# Side-chain replacements in a nanobody against BB_0415

The target was the CheB-type methylesterase domain of BB_0415, a probable protein-glutamate methylesterase from Borreliella burgdorferi.

Target sequence: KLRKFDIIAIGVSAGGPVALKSILPEIPESFPPIIIVQHMPKGFTEEFAKNLNNLCKISVKETTNNEILKQGYAYISSGGYHTKIKKIDGNYQIKTLDGKHINGHKPSIGVLFQSIAEIAKDKAIAIIMTGMGNDGSREIGDIKKAGGLTIAQDKESSMVFGMPKIAIKENNIDYIVPLSHMVKLLKAILINS

Starting nanobody, numbered sequentially along its chain: EVQLVESGGGLVQPGGSLRLSCAASGFTQSNYFLSWVRQAPGKGLEWVATIIWIRGFIDYVDSVKGRFTISRDNAKKSLYLQMNSLRAEDTAVYYCAKSKMLISSGLSRGQGTLVTVSS

Modelled complex:
């Protein structure tokens, strides 16, 4: 039996803007909501989201606290804050949180992924892509343990093969694909379900 | 602990067809790429085609597109490669393989089945 996924979470760092520009424009409006943590300082994520939005069929925006996630949208986690989700009346709601740096970052990919594991469980697809360090590398494993599907960008297509390398080494990843095949894989998983 | 057993190879004339089979015994996980790879005499391994065991992700190397069709039967836990319009350059030992990586040199594979395309 095919499983139904209703949320996609993406973690990226060094090389992330280029990687996102190569995949997001290919994503159809039929996809479930996407939450993205790109390691990026406060004050930069609004313009980053606007620039991505101009390239895409889906709508791309910066996160707003308490907003309900919609199909056909990608949400860029606001620099200077962490992003979590809650489930309210069958829908996912964004929770924007201040606090300390987690895994050396704010926003932290690990904070998002832990929340996804807790709330979305086996309805989640989580993707860890190019970036230095290990933020999200362990926490994506919590998503896999909760029954979610986990994907890593491969070495050859990663500008910096840090975060995905560690996630793979820790056995937290179901599929490893080059950037060029990321959307093709997602379409096969989602459109055929 | 997945065991892969290939069959269906043989001698065929150019333009002919063969259907390769791969039995996947002991398989308990669904989150792998399943592939056909081949090795021509004196050459390295060449990736041919890939399918996801449960989902419909399918990809082929350019040289076989339109001639080869990869498929699976989940109930029989079998992977197939339908090869049509065979050419001499398709002569190789064909292996089925599993991997978490779409294209990987470290593939877990069976013992292979020989396909010879010759007049």
């Amino acid at each position: 039996k095919l499983r139904k996924f209703d949320i996609i979470a993406i973690g990226v760092s060094a090389g992330g803007p280029v990687a996102l520009k190569s995949i997001l424009p290919e994503i159809p409006e039929s996809f479930p909501p996407i939450i993205i943590v790109q390691h990026m300082p406060k004050g930069f994520t609004e313009e980053f989201a606007k620039n991505l939005n101009n390239l895409c069929k889906i709508s791309v925006k910066e996160t707003t606290n308490n907003e309900i996630l919609k199909q056909g949208y990608a949400y860029i986690s606001s620099g200077g804050y962490h992003t979590k989700i809650k489930k309210i009346d069958g829908n996912y709601q964004i929770k924007t949180l201040d606090g300390k740096h987690i895994n050396g970052h704010k926003p932290s990919i690990g904070v998002l992924f832990q929340s996804i594991a807790e709330i979305a469980k086996d309805k989640a697809i989580a993707i860890i892509m190019t970036g230095m360090g290990n933020d999200g590398s362990r926490e994506i494993g919590d998503i896999k343990k909760a029954g979610g599907l986990t994907i890593a960008q491969d070495k050859e297509s990663s500008m910096v093969f840090g975060m995905p390398k560690i996630a793979i080494k820790e056995n937290n990843i179901d599929y490893i694909v080059p950037l060029s095949h990321m959307v093709k894989l997602l379409k096969a998983i989602l459109i055929n379900s | 602990e997945v065991q892969l057993v290939e069959s269906g190879g043989g001698l065929v004339q150019p333009g002919g067809s063969l259907r390769l089979s791969c039995a996947a015994s002991g398989f308990t996980q669904s989150n792998y790429f399943l592939s056909w790879v081949r090795q021509a005499p004196g050459k390295g391994l060449e990736w041919v085609a890939t399918i996801i065991w449960i989902r419909g992700f399918i990809d082929y190397v350019d040289s076989v597109k339109g001639r080869f069709t990869i498929s699976r039967d989940n109930a029989k836990k079998s992977l197939y490669l339908q090869m049509n319009s065979l050419r001499a350059e398709d002569t190789a030992v064909y292996y089925c393989a599993k991997s978490k990586m779409l294209i990987s040199s470290g593939l877990s594979r069976g013992q292979g089945t020989l396909v010879t395309v010759s007049s």

All structures and effects on binding described here were predicted by computation, not measured.

## Round 1: M101→R

In the nanobody's CDR3 loop, M101 lay against target I176. The prediction for M101→R was that binding went up, and the variant became the parent, the design on which further replacements were made. Arginine kept the I176 contact and added no other, so the contacts did not explain the gain.

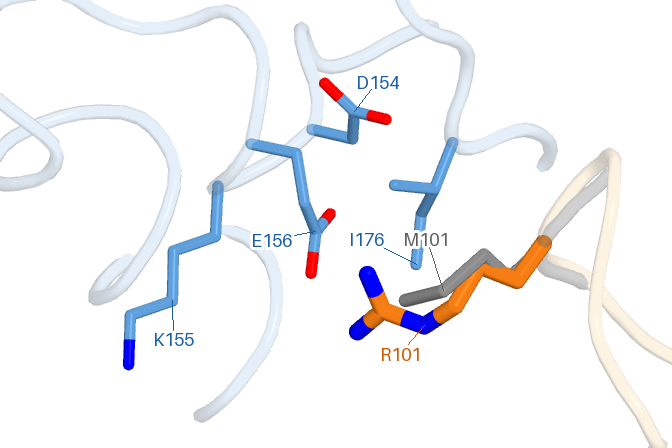
M101→R, with the old side chain in gray, the new in orange, and target D154, K155, E156 and I176 in blue. In every panel, a dashed line is a polar contact in that particular model; only those that persist from model to model count as bonds in the text.

## Round 2: F33→M/R55→D

F33 in CDR1 rested on target Y175, V177 and L185, while R55 in CDR2 touched target I189 and lay near the like-charged R3. With F33→M/R55→D, predicted affinity fell steeply, and the parent was kept. The variant could not be placed reliably on the target. Losing an aromatic ring from a hydrophobic patch was a plausible cause, but the charge reversal could also have contributed.

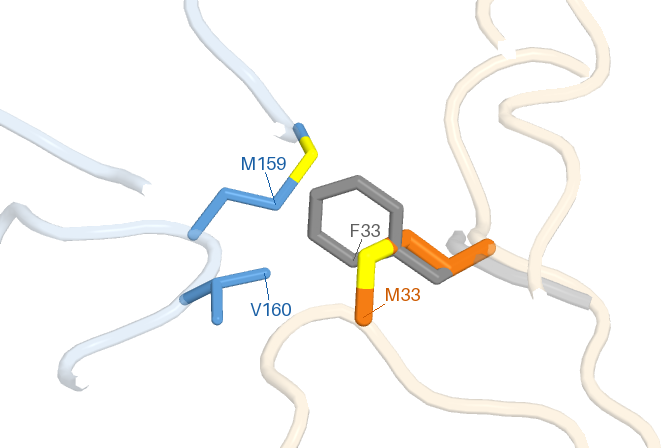
F33→M near target M159 and V160, with the parent laid onto the new pose.

## Round 3: N31→H

N31 in CDR1 hydrogen-bonded to target D174 and lay against both it and Y175. Set against the parent, the N31→H variant was modelled as an equivalent binder and was not adopted. Histidine touched the same pair and reached target L149 but lost the hydrogen bond, perhaps an even trade.

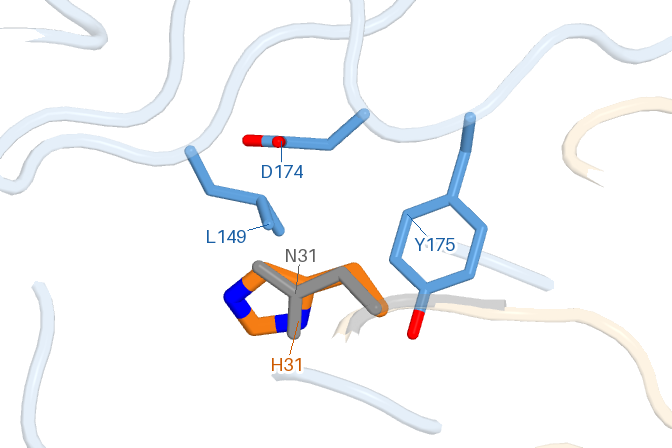
N31→H with target L149, D174 and Y175.

## Round 4: I54→L/L107→D

Neither I54 in CDR2 nor L107 in CDR3 had a persistent contact with the target. By the computed result, I54→L/L107→D probably improved binding, and both replacements entered the parent. L54 grazed target L2, while D107 found no steady partner. So small a change in contacts neither explained the gain nor showed which replacement produced it.

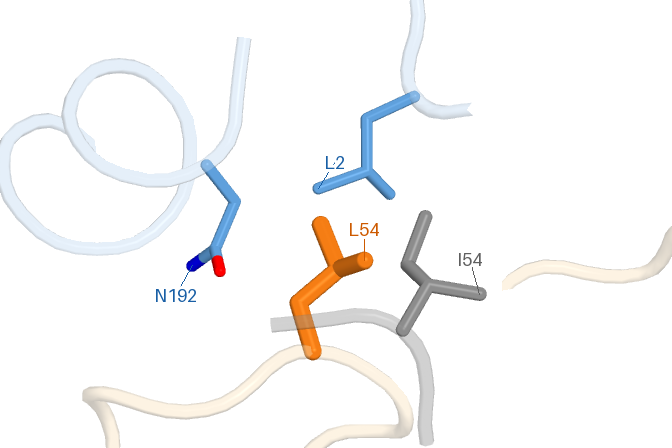
I54→L with target L2 and N192.

## Round 5: L102→G

L102 in CDR3 made a main-chain hydrogen bond with the backbone of target I176 and leaned on P178 and H181. Checked in silico, L102→G looked like a severe downgrade, and it was discarded. No dependable bound arrangement emerged. Glycine removes the side chain and frees the backbone, so it may have cost both the packing and the geometry of the hydrogen bond.

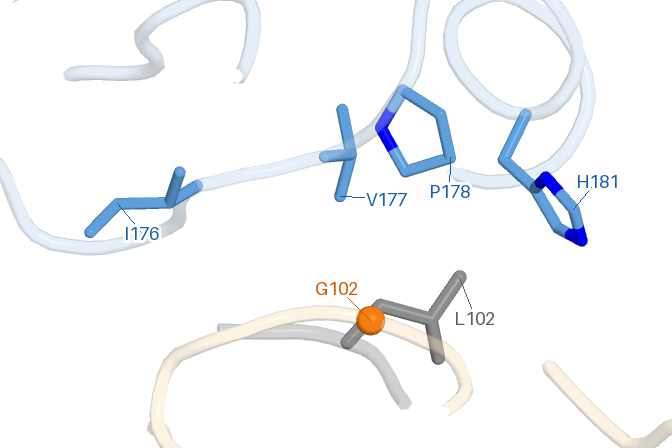
L102→G with target I176, V177, P178 and H181.

## Round 6: R55→N

In this parent, R55 only brushed target A188. In summary, R55→N was predicted to be a neutral change, and the parent stood. The backbone of N55 hydrogen-bonded to target N192. Elsewhere, binder Q29, N31 and D59 gained contacts with target K1, Y175 and K184, respectively, with no evident net benefit.

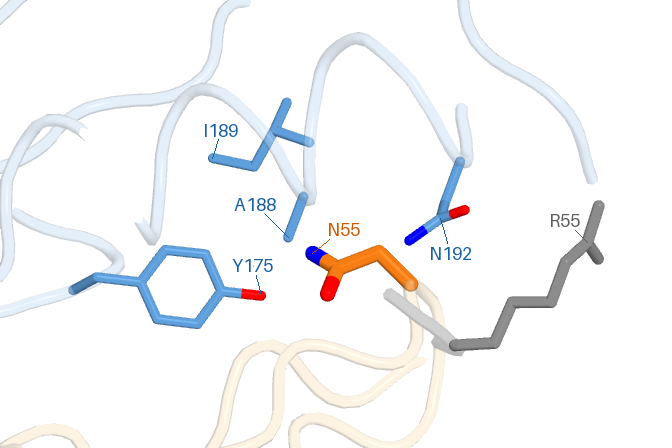
R55→N with target Y175, A188, I189 and N192, the parent laid onto the new pose.

## Round 7: L54→I

This replacement restored the original isoleucine where L54 grazed target L2, leaving binder D107 in place. The computed call for L54→I was that binding went slightly down, so leucine stayed. Isoleucine sat more fully against target L2, but binder N31 lost its packing on target Y175. Leucine thus appeared to contribute modestly to the gain in round 4, possibly because a β-branched residue here shifted the neighbouring loop.

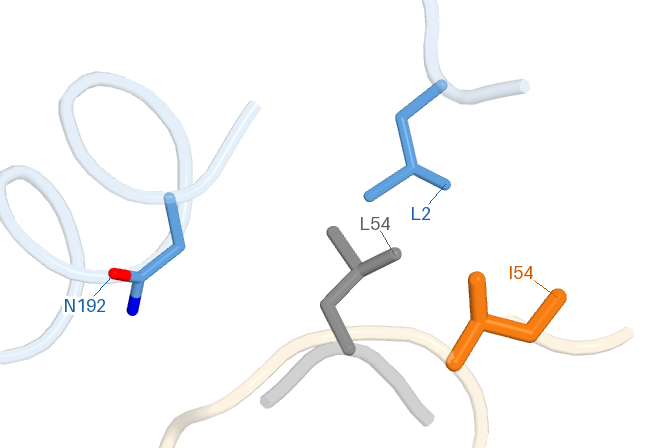
L54→I with target L2 and N192.

## Round 8: R55→G/I103→L

R55 made glancing contact with target A188, and I103 in CDR3 had no lasting partner. With R55→G/I103→L, modelled affinity stayed where it was, and neither replacement was kept. The G55 backbone hydrogen-bonded to target S193, binder F57 gained contact with target H181, and L103 remained unengaged. The arginine side chain seemed dispensable in this setting.

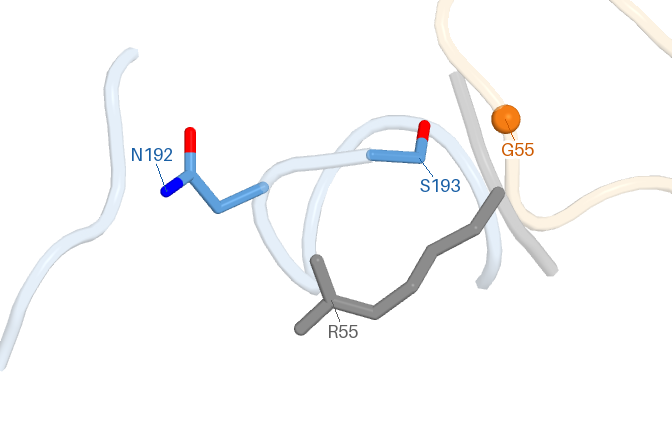
R55→G with target N192 and S193.

## Round 9: N31→F

N31 lay against target D174 and Y175. The N31→F variant was predicted to bind about as well as the parent, which was retained. The ring preserved both contacts and extended to target R3 and L149. Covering more surface brought no advantage, perhaps because a nonpolar ring poorly suited the charged groups around it.

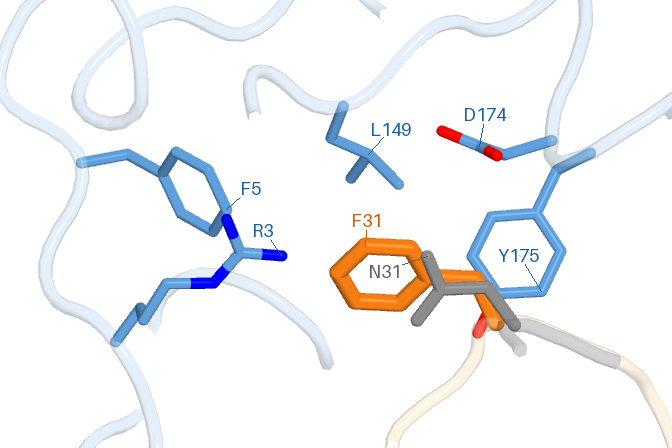
N31→F with target R3, F5, L149, D174 and Y175.

## Round 10: L102→T

L102 still paired with the backbone of target I176 and rested on P178 and H181. According to the prediction, L102→T probably impaired binding severely, and leucine was kept. As with glycine, the binding mode became uncertain. Threonine is shorter and more polar than leucine, and the two results suggested a need for a hydrophobic side chain with enough reach.

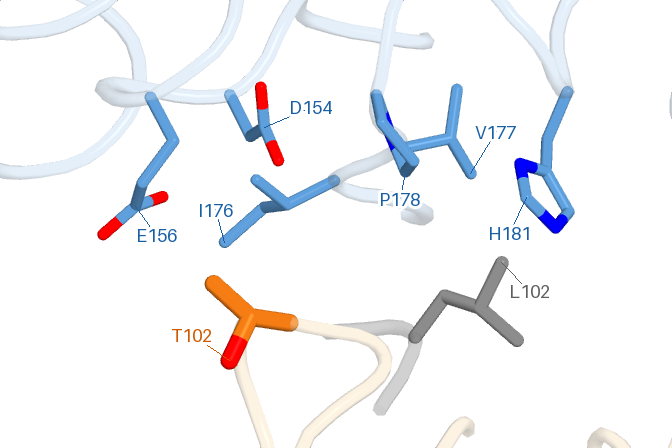
L102→T with target D154, E156, I176, V177, P178 and H181.

## Round 11: I52→M

I52 in CDR2 touched only Y175 on the target. Examined in silico, I52→M looked like an upgrade, and it was carried forward. Methionine retained Y175 and also reached target L185 and I189. Its longer, flexible chain probably fitted farther into this hydrophobic patch than branched isoleucine could.

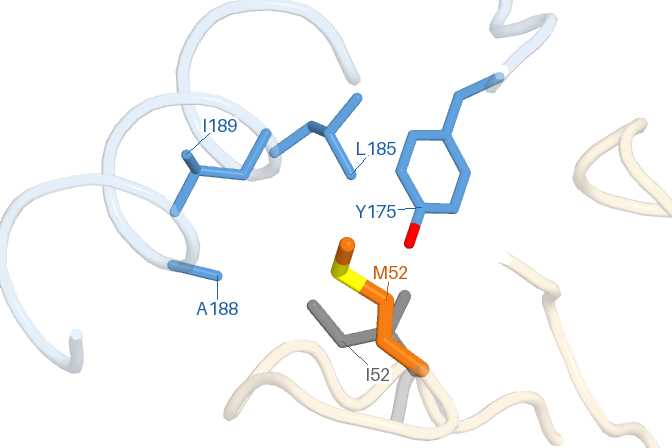
I52→M with target Y175, L185, A188 and I189.

## Round 12: K100→D

K100 in CDR3 sat near the like-charged target K144, hydrogen-bonded to target N171 and the backbone of I173, and paired its main chain with that of I176. The predicted verdict on K100→D was a setback, so lysine remained.

Aspartate kept the main-chain bond and lay against I176, but the bonds to N171 and I173 disappeared, as did the packing of binder R55 on target I189. Lysine's reach and ability to donate hydrogen bonds apparently outweighed any repulsion from K144.

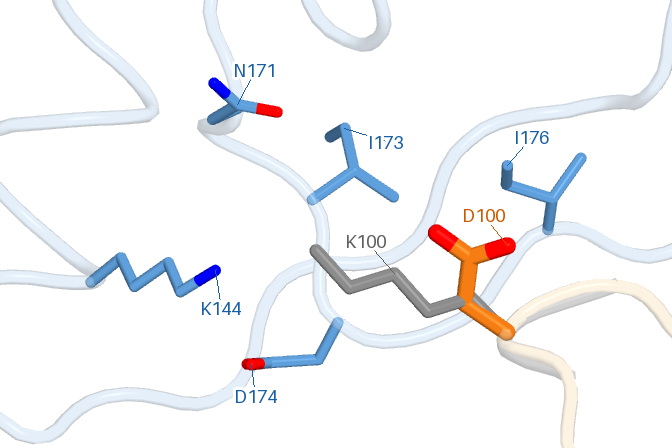
K100→D with target K144, N171, I173, D174 and I176.

## Round 13: I103→L

I103 now skimmed target H181. The computed call for I103→L was that binding stayed flat, and the parent was unchanged. Leucine touched H181 just as lightly, as might be expected of a conservative change at the rim. In CDR2, R55 exchanged target L2 and I189 for F5, and new backbone hydrogen bonds reached target K1 and N192, without net effect.

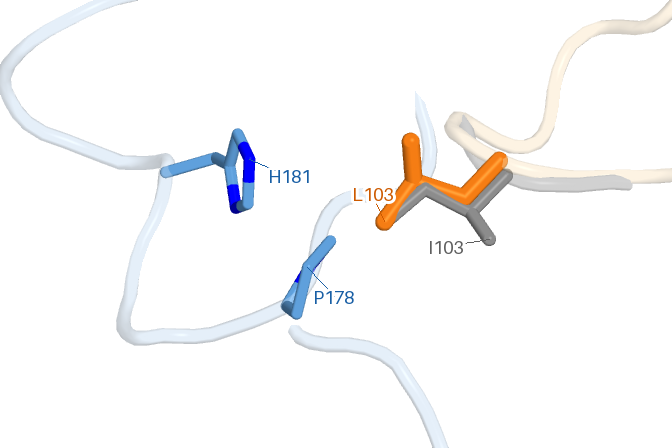
I103→L with target P178 and H181.

## Round 14: F33→I

The ring of binder F33 spanned target Y175, V177 and L185. With F33→I, predicted affinity fell sharply, and the variant was dropped. Isoleucine held only Y175. Binder R55 also lost its hold on target I189, and binder I58 its backbone hydrogen bond to target K184, while new contacts at the rim did not compensate. This single replacement suggested that the broad ring both filled the patch and helped seat CDR2.

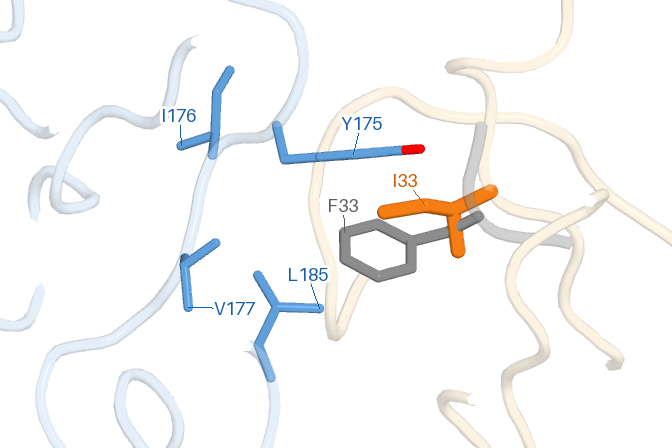
F33→I with target Y175, I176, V177 and L185.

## Round 15: F33→V/G56→N

F33 covered target Y175, V177 and L185, while G56 in CDR2 lightly met target A188 and N192. Set against the parent, the F33→V/G56→N variant was modelled as a weaker binder and was set aside. Valine scarcely reached Y175, and binder L102 came away from target P178 and H181. N56 formed hydrogen bonds to target S193, and other peripheral contacts appeared. These may have softened the loss of central packing, although G56→N was not tried alone.

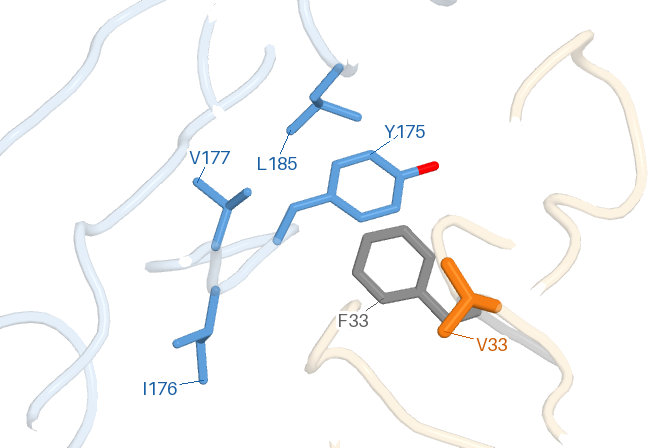
F33→V with target Y175, I176, V177 and L185.

## Round 16: N31→R/F33→M

Binder N31 touched target D174 and Y175, beside the patch covered by F33. On the computed evidence, N31→R/F33→M probably impaired binding, and neither replacement was retained. R31 formed a salt bridge with target D174, hydrogen-bonded to the backbones of G147 and G148, and reached L149, though it approached the positive R3. M33 kept Y175 but lost target V177 and L185. That loss resembled the other replacements of F33 and was a likely cause, but the two effects were not separated.

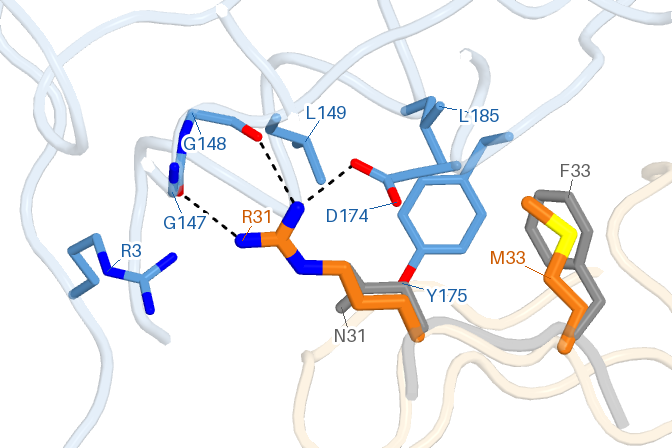
N31→R/F33→M with target R3, G147, G148, L149, D174, Y175 and L185.

## Round 17: N31→Y

The parent's N31 again rested on target D174 and Y175. Checked in silico, N31→Y looked like a downgrade, and asparagine stayed. Tyrosine kept both contacts, added target R3 and L149, and hydrogen-bonded to R3. The contacts did not account for the decline, especially since phenylalanine had packed similarly and been neutral in an earlier parent.

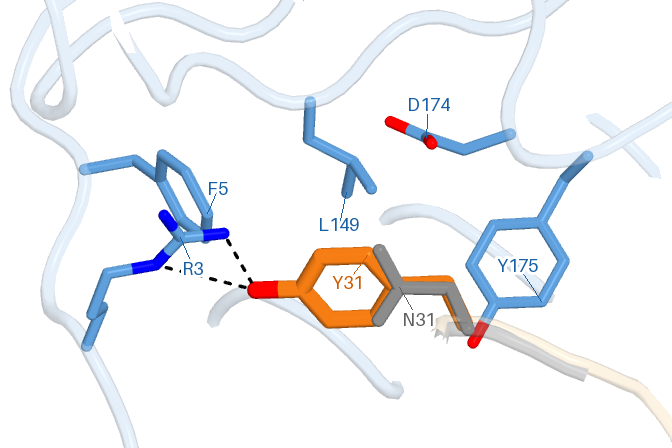
N31→Y with target R3, F5, L149, D174 and Y175.

## Round 18: R101→W

R101, introduced in round 1, lay against target I176 alone. In summary, R101→W was a predicted improvement, and it became the parent. Tryptophan retained I176 and added target D154 and I168. Its broad indole ring probably covered a surface that the narrower methionine and arginine had only partly used.

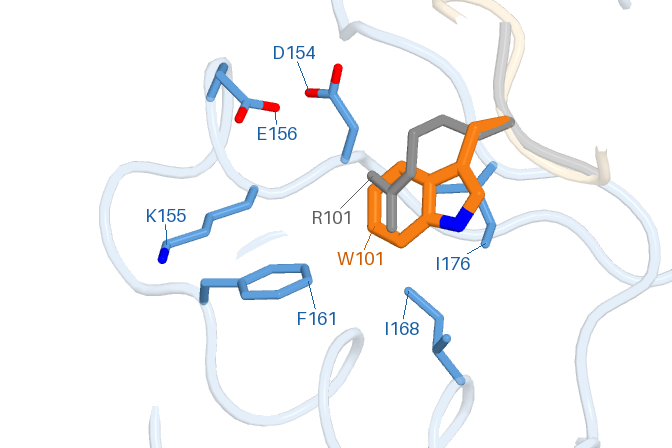
R101→W with target D154, K155, E156, F161, I168 and I176.

## Round 19: R55→Y/I103→L

R55 now touched target L2 and I189 and hydrogen-bonded to the backbones of R3 and I189, while binder I103 rested on target P178. The prediction for R55→Y/I103→L was that binding stayed flat, so the parent was kept. Tyrosine preserved the packing without the hydrogen bonds, and L103 only brushed target P178 and H181. Contacts elsewhere were both gained and lost. The two positions again appeared tolerant.

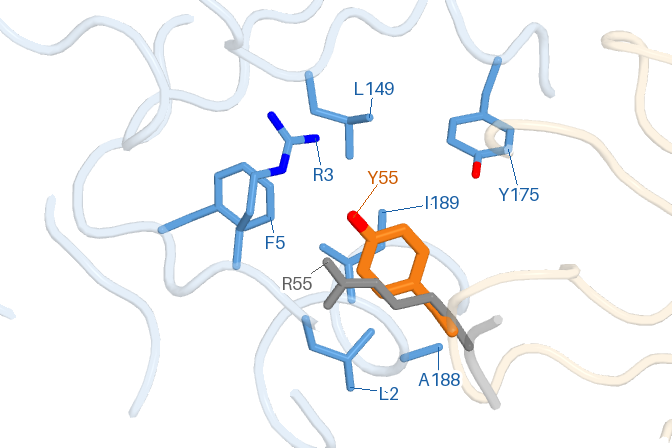
R55→Y with target L2, R3, F5, L149, Y175, A188 and I189.

## The resulting design

The best design came from round 18. It carried I52→M/I54→L/M101→W/L107→D relative to the starting nanobody and was predicted to bind far better, with a confidently modelled interface.

Final sequence: EVQLVESGGGLVQPGGSLRLSCAASGFTQSNYFLSWVRQAPGKGLEWVATIMWLRGFIDYVDSVKGRFTISRDNAKKSLYLQMNSLRAEDTAVYYCAKSKWLISSGDSRGQGTLVTVSS

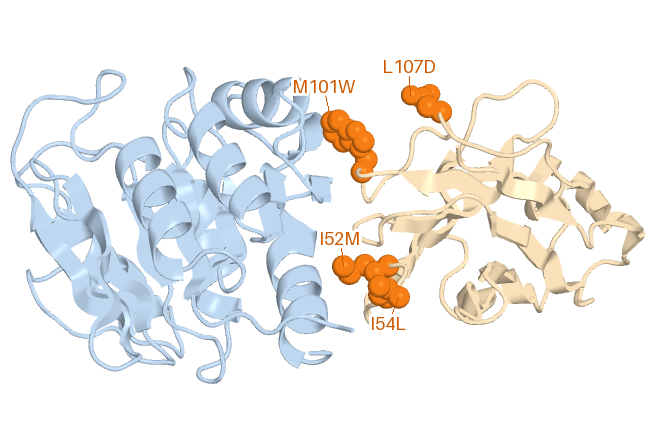
The final complex, with the target in pale blue, the binder in pale orange, and side chains that differ from the start as orange spheres.

## What the target wants from a binder

The predictions favored hydrophobic coverage of the target's Y175–V177 strand and the neighbouring helix from H181 to I189. On the binder, this meant an aromatic F33 over target Y175, V177 and L185, a flexible M52 beside it, and L102 against target P178 and H181. A broad W101 extended the coverage to target D154 and I168, and leucine was slightly preferred to isoleucine at binder position 54.

The favored designs also paired the backbones of binder K100 and L102 with target I176 and kept lysine's long hydrogen-bond donor directed at target I173. Along the helix, binder F57 supplied packing, I58 a backbone bond to target K184, and D59 a salt bridge to K184 and a hydrogen bond to H181, although these positions were never varied.

The predictions argued against aliphatic replacements for F33, small or polar residues at 102, aspartate at 100 and tyrosine at 31. Binder positions 55 and 103 mostly tolerated change without rewarding it, and extra contacts from position 31 or with the target's chain ends did not reliably help. The clearest structural route to better predicted binding was to extend hydrophobic packing while leaving the central contacts intact.